Point mutations in a minibinder against an IS200-like transposase domain

The target was a transposase IS200-like domain-containing protein from Bacillaceae, with this sequence: MSWRDDYKNQNYRSRRVLQIVNDHGDEMEIETISIKDHWHVIITICQEKHPFSEYLAEGIDHKSEKAAARKALKKLYQKAYPNQ

The starting design was an 82-residue minibinder: SAEELVRQMAEFLRRVRRDHGALSPEYRRAMERVEELVRRYAGSGESVTFTPDGNITFNLRNITPAQAERLKRAFEALARAQ

The two are predicted to dock like this:
């Protein structure tokens, strides 16, 4: 109810999107949102080779953007690179 | 080529995601529209697959040039309407 509605309505303190290349050579899109008193991070892996796959995961933390990002990244790697 | 077309569709989805957010209804609708076009025009056994978790896979290995051209035209029309 609360944060999803705030996200949809752009009712947040800040929103930032970064693009980096990860240690597997895949592009990642890192969306970071500060809503009220917590950090919400959504990370997408976009593979540029056939089959072209996109994976998404999110993390939330009330104190740290880095902790939110770490939670999102852990879930994401389990999906995108399940044999490690 | 099929690879170039997949790149164009992925870039379109990336732009929608960047503009509206990865969890936005605009991005979900864009994903569903692209999946529908691929299913409709790419023939049996090839598809865009996505899960409730937001994962997407494009598998267009066996698309013919004629199928790719029809899919490209349909995708360009979709992209203009967005």

The site spanned the target's strands and the neighboring loops and helices. The binder's first helix rested on target F52 and offered arginines to target E27, E29, E48 and E54. The loop after that helix reached target W3, Y7 and I42, while the binder's second strand paired with the target backbone at F52 and E54. All structures and outcomes here came from computer prediction, and none from laboratory measurement. Mutations are named by binder position, and each mutant was built from and compared with the best design so far.

1. Following R61M, the complex showed essentially unchanged predicted binding. The binder's loop residue R61 had both hydrogen-bonded to target H50 and lain against it. Methionine kept the side-by-side contact without the hydrogen bond, suggesting that this bond added little. The starting design was retained.

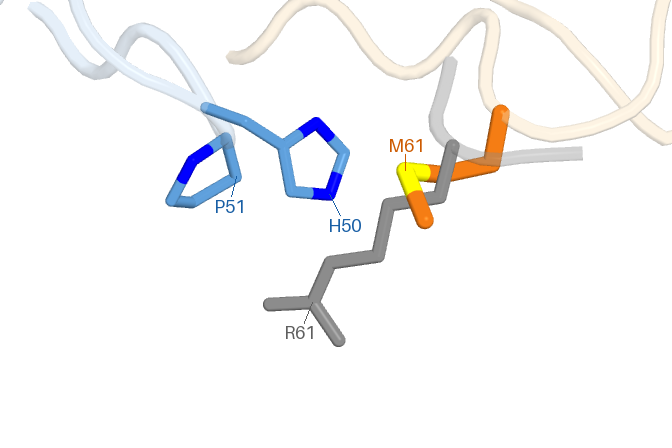
R61M near target H50 and P51, with the old side chain in gray, the new one in orange and target residues in blue. The close-ups each come from a single predicted structure, whose polar contacts are dashed; the discussion ignores those that don't recur across predictions.

2. The prediction for G21R/N55S/I56A placed it below the best design so far. No reliable bound arrangement emerged. Binder G21 had grazed target Y7, R15 and E31, while N55 and I56 had lain along target E54 to L56. A bulky arginine might have crowded the loop, or smaller side chains might have loosened the strand, but the effects could not be separated. All three mutations were dropped.

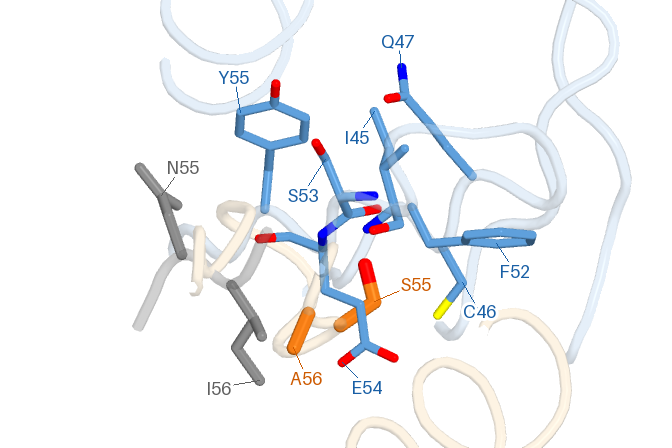
N55S and I56A, overlaid on the earlier design's pose, near target F52, S53, E54 and Y55.

3. The binder with A10M was predicted to be a far stronger hit than the best design so far. In the first helix, alanine had only just reached target E54. The longer methionine nestled against target E48, F52 and E54, probably filling vacant space between the aromatic ring and the nonpolar stems of the glutamates. Two hydrogen bonds also appeared, from binder R7 to the target E48 backbone and from binder N55 to target K79. A10M was carried forward.

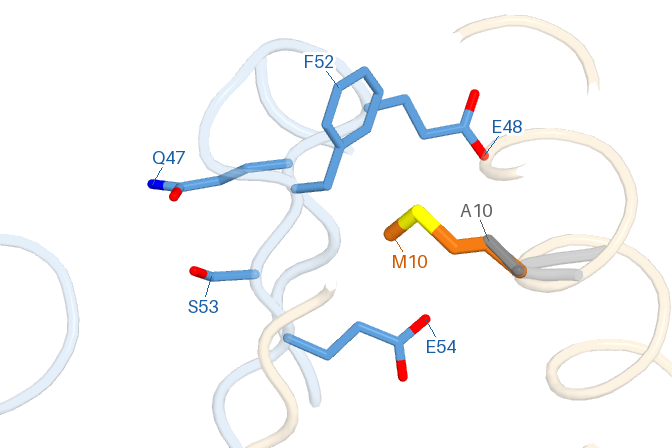
A10M with target E48, F52 and E54.

4. In the computational screen, H20K was predicted to weaken binding sharply. Binder H20, at the end of the first helix, had made only glancing contact with target Y7 and R15, yet the lysine mutant had no dependable placement on the target. A positive charge near target R15 may have been unwelcome, though the old contacts alone did not explain so large an effect. Histidine stayed.

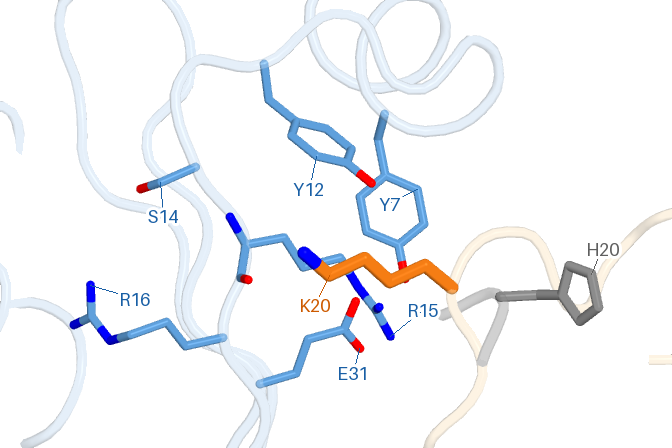
H20K, overlaid on the earlier design's pose, near target Y7, R15 and E31.

5. The expectation from modelling was that R7K left binding about the same. Binder R7, in the first helix, had touched target E48 and F52 and hydrogen-bonded to the E48 backbone. Lysine kept only the F52 contact. The hydrogen bond gained with A10M therefore seemed dispensable, which pointed toward the methionine's own packing as the likelier source of that improvement. R7K was not adopted.

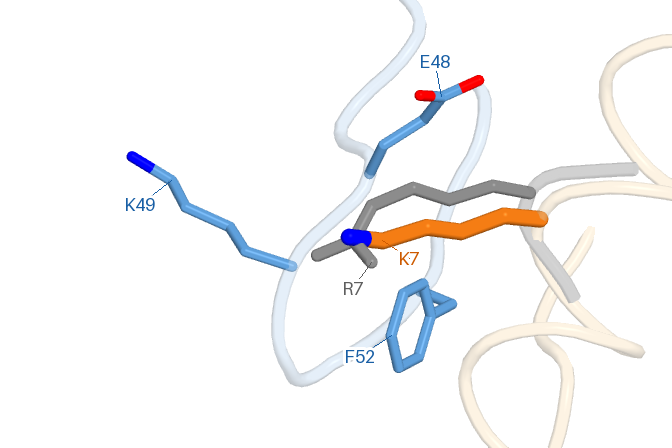
R7K beside target E48, K49 and F52.

6. The R17E mutant's modelled grip on the target was much looser than before. From the first helix, binder R17 had formed salt bridges with target E29 and E54 and rested against T44. The mutant yielded no trustworthy complex. Reversing the charge presumably replaced attraction to two glutamates with repulsion, and the mutation was discarded.

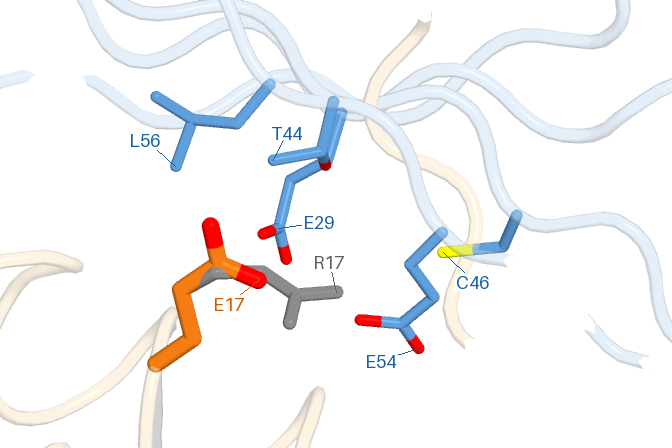
R17E, overlaid on the earlier design's pose, among target E29, T44 and E54.

7. Following R17H, the complex showed severely impaired predicted binding. Again the model could not settle on a bound position. Histidine is shorter than arginine and mostly uncharged at neutral pH, so it was poorly equipped to bridge target E29 and E54. Together with R17E, this suggested that the site needed a long, positive side chain, and that merely avoiding a negative one was insufficient. Binder R17 remained.

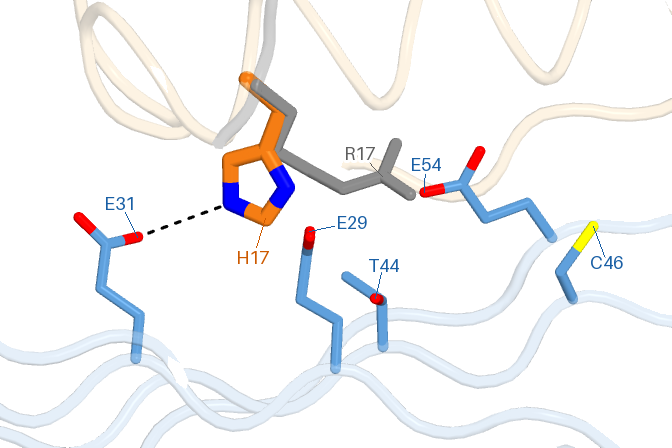
R17H with target E29, T44 and E54.

8. The prediction for N55D placed it above the best design so far. On the binder's second strand, asparagine had lain against target Y55 and hydrogen-bonded to target K79 and the L56 backbone. Aspartate, nearly identical in shape, preserved the Y55 and L56 contacts while making a salt bridge and closer packing with K79. Binder D53 lost its own salt bridge to that lysine, so position 55 appeared to be the better place from which to pair with it. N55D joined A10M.

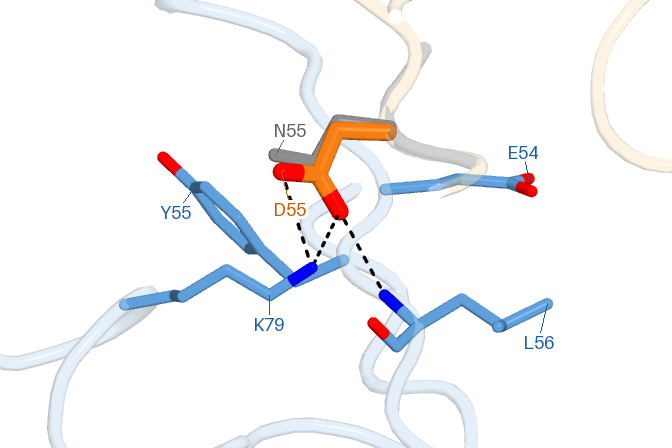
N55D beside target Y55, L56 and K79.

9. The binder with K72E was predicted to be a comparable hit to the best design so far. This position in the third helix made no lasting contact with the target as either lysine or glutamate. Unlike the charge reversal at binder R17, this one had no target partner to disturb, which probably explained the tolerance. It was not carried forward.

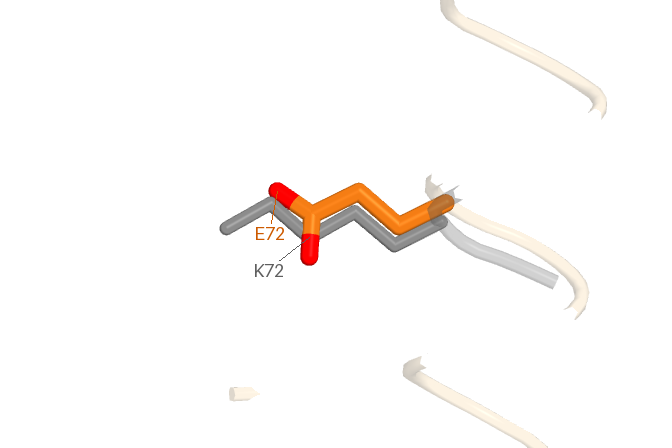
K72E, with no target residue near enough to be drawn.

10. In the computational screen, D19E was predicted to leave binding about where it was. Binder D19, late in the first helix, only brushed target R15, and glutamate did the same. The extra carbon produced no salt bridge despite the opposite charges, so aspartate was kept.

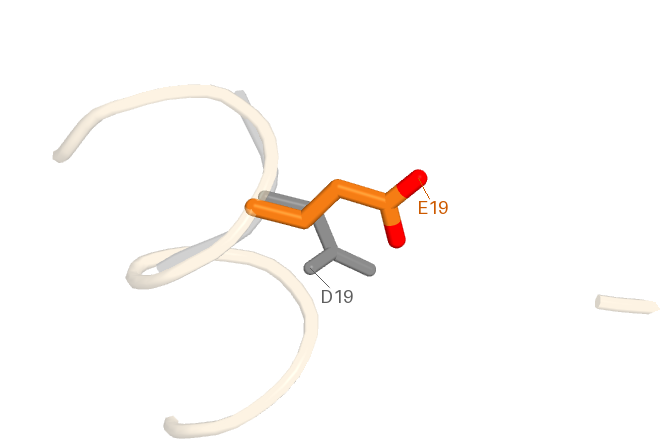
D19E, shown without target residues because none lies close enough.

11. Modelling suggested that D55M greatly weakened binding. Methionine still lay against target Y55, but the hydrogen bond to the target L56 backbone and the contacts with K79 were gone. Binder D53 recovered its salt bridge to K79 without making up the loss. Since asparagine and aspartate had both supplied the L56 hydrogen bond, a short polar side chain seemed important here, with negative charge a further benefit. Binder D55 stayed.

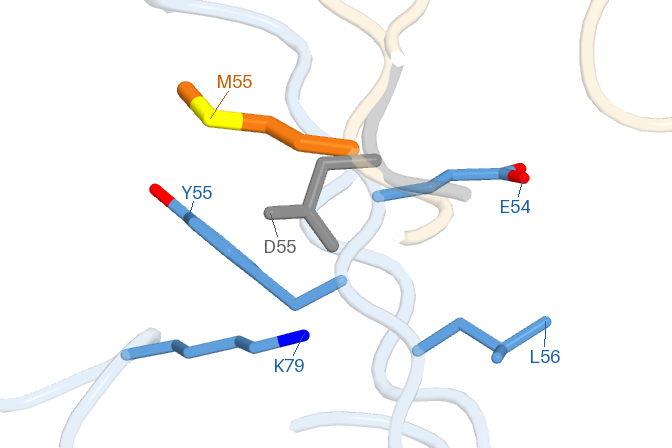
D55M near target Y55, L56 and K79.

12. The F58D mutant's computed hold on the target was far looser than before. Binder F58, in the second strand, had paired with target F52 backbone to backbone and also packed against it. No credible pose was found with aspartate. This residue is poorly suited to strands and costly to bury, so it may have disrupted the pairing or the binder's own hydrophobic packing. Phenylalanine was retained.

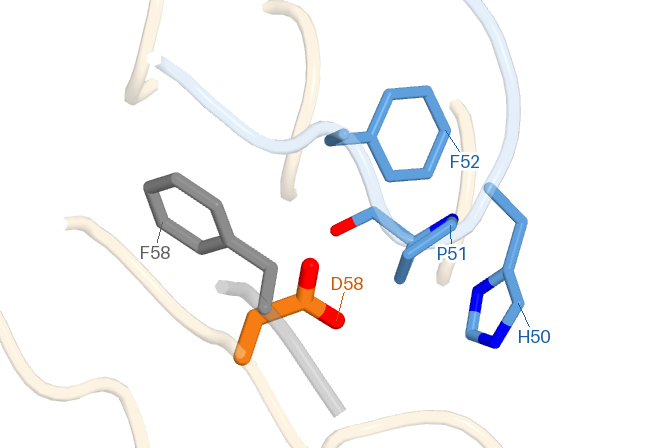
F58D with target H50, P51 and F52.

13. Following I56L, the complex showed little change in predicted binding. Leucine kept this strand position's backbone hydrogen bond and packing with target E54. Binder F58 stopped packing against target F52 at no evident cost, hinting that the F58D result had involved more than the loss of that one contact. I56L was not adopted.

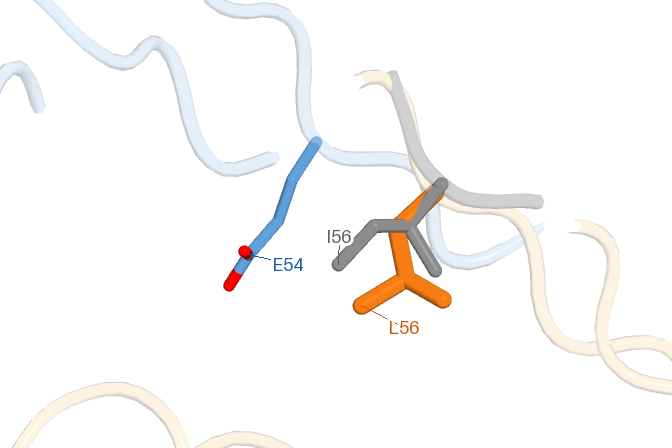
I56L next to target E54.

14. The prediction for E3D/R18Y/R61N placed it above the best design so far. Near the start of the first helix, binder D3 kept the contact with target F52 and added packing and a hydrogen bond with target H50. Binder N61, meanwhile, all but let go of H50. Farther along the helix, Y18 reproduced arginine's contact with target V17 and its backbone hydrogen bond to target R15. The handover of H50 may have helped, as may removing a positive charge near target R15, but no mutation could be credited individually. All three were carried forward.

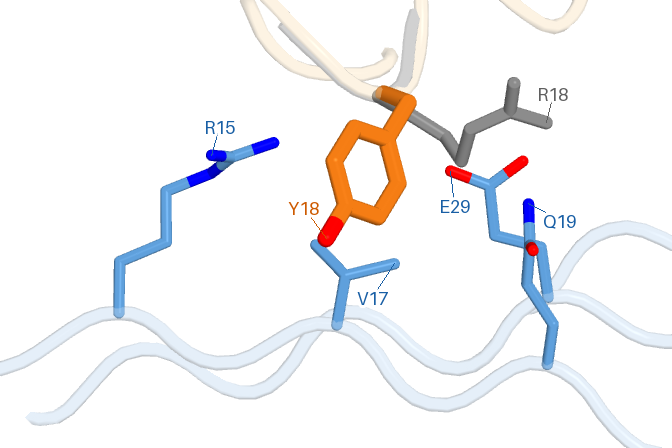
R18Y near target R15, V17, Q19 and E29.

15. The binder with R14T/H20I/L23F was predicted to be a weaker hit than the best design so far. In the first helix, threonine gave up binder R14's salt bridges to target E27 and E48, while I20 remained as peripheral as histidine. In the loop, F23 kept leucine's contacts with target W3, Y7, I42 and E58 and also reached L56. Binder M10 and Y18 newly touched target C46 and E29, respectively. The lost salt bridges plausibly outweighed the added packing, although the mutations were not tested separately. The set was dropped.

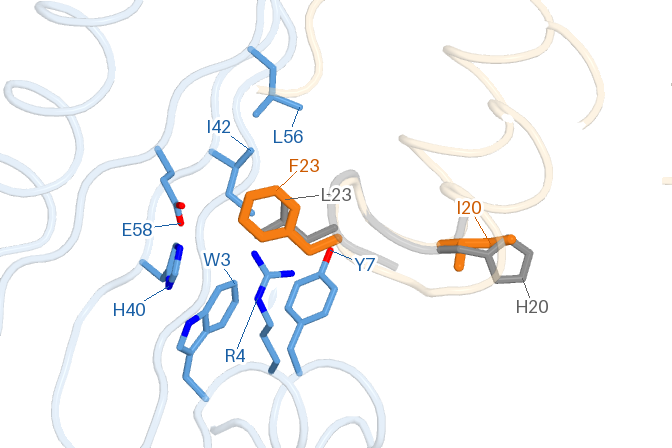
L23F and H20I with target W3, Y7, I42, L56 and E58.

16. In the computational screen, I56V was predicted to leave binding much the same. The smaller valine preserved both the backbone hydrogen bond and the packing with target E54. With leucine also tolerated, this binder position seemed to accept various branched hydrophobic side chains, perhaps because its hydrogen bond came from the main chain. Isoleucine stayed.

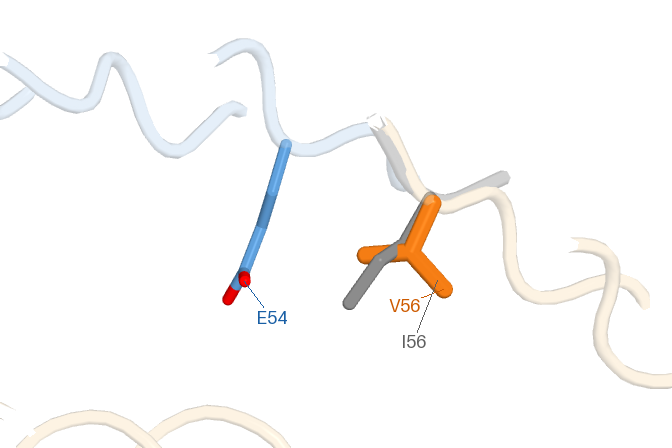
I56V alongside target E54.

17. The modelled expectation was that V6S weakened binding substantially. Binder V6, in the first helix, had pressed against target F52, and the serine mutant could not be placed with confidence. A small polar side chain probably left the aromatic ring poorly covered, undermining the hydrophobic patch that valine shared with binder M10. The mutation was discarded.

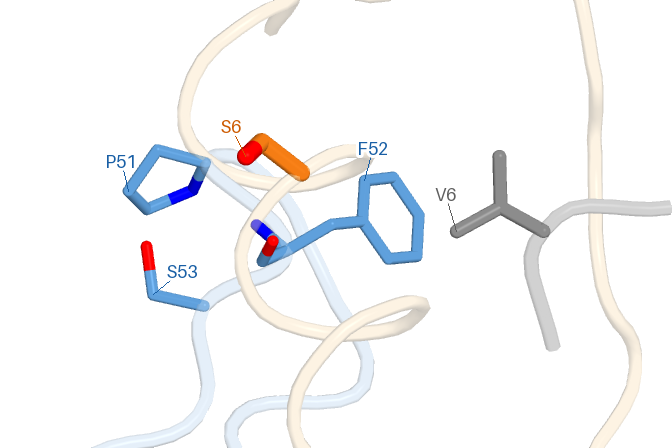
V6S, overlaid on the earlier design's pose, near target P51, F52 and S53.

18. The D19E mutant's predicted grip, now in the design carrying E3D/R18Y/R61N, was no tighter or looser than before. Glutamate again only skimmed target R15. Packing against target E29 passed from binder R17 to binder R14 with no apparent consequence. As in mutant 10, the longer acid offered no clear advantage and was not kept.

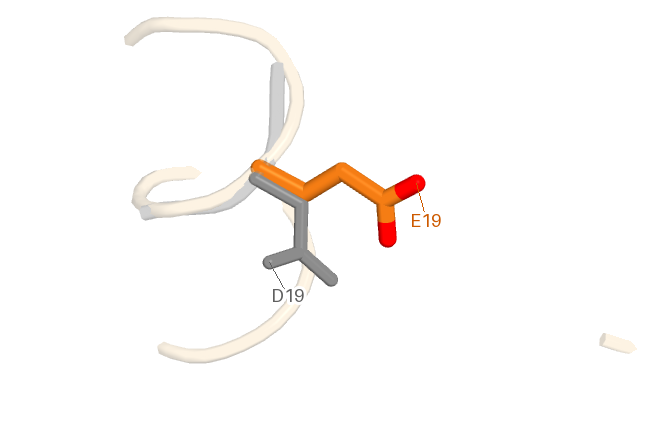
D19E, with no target residue within drawing range.

The best design overall was mutant 14, which carried E3D/A10M/R18Y/N55D/R61N. It had a confidently modelled interface and was predicted to bind far better than the starting design. Its sequence was: SADELVRQMMEFLRRVRYDHGALSPEYRRAMERVEELVRRYAGSGESVTFTPDGDITFNLNNITPAQAERLKRAFEALARAQ

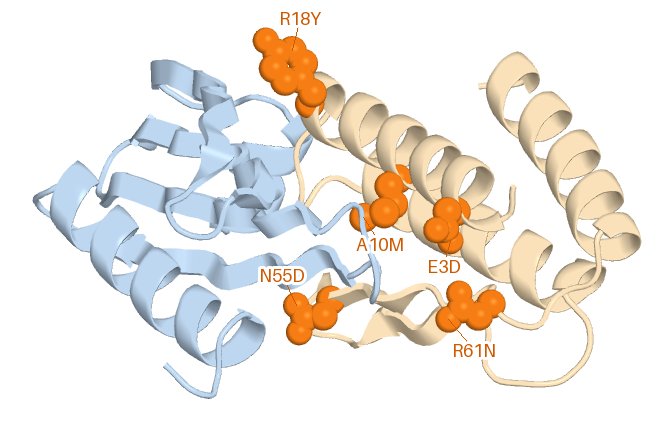
The whole final complex, with the target in pale blue, the binder in pale orange and side chains that differ from the start as orange spheres.

For this target, the predictions favored hydrophobic cover around target F52, supplied by valine at binder position 6 and a long methionine at position 10. They favored arginine at binder position 17 to bridge target E29 and E54, and, less certainly, at position 14 to bridge target E27 and E48. Along the paired strand, they favored aspartate at binder position 55 for target K79 and the L56 backbone, a branched hydrophobic residue at 56 and phenylalanine at 58. Binder A22 and L23 held the loop against the target's Y7 region, though neither was probed alone, and binder D3, Y18 and N61 were supported only as a group.

The predictions argued against serine at binder position 6, glutamate or histidine at 17, lysine at 20, methionine at 55 and aspartate at 58. The single substitutions tried at binder positions 7, 19, 61 and 72 made little difference, so the modelled priorities were covering target F52, matching the target's charges and preserving the strand pairing.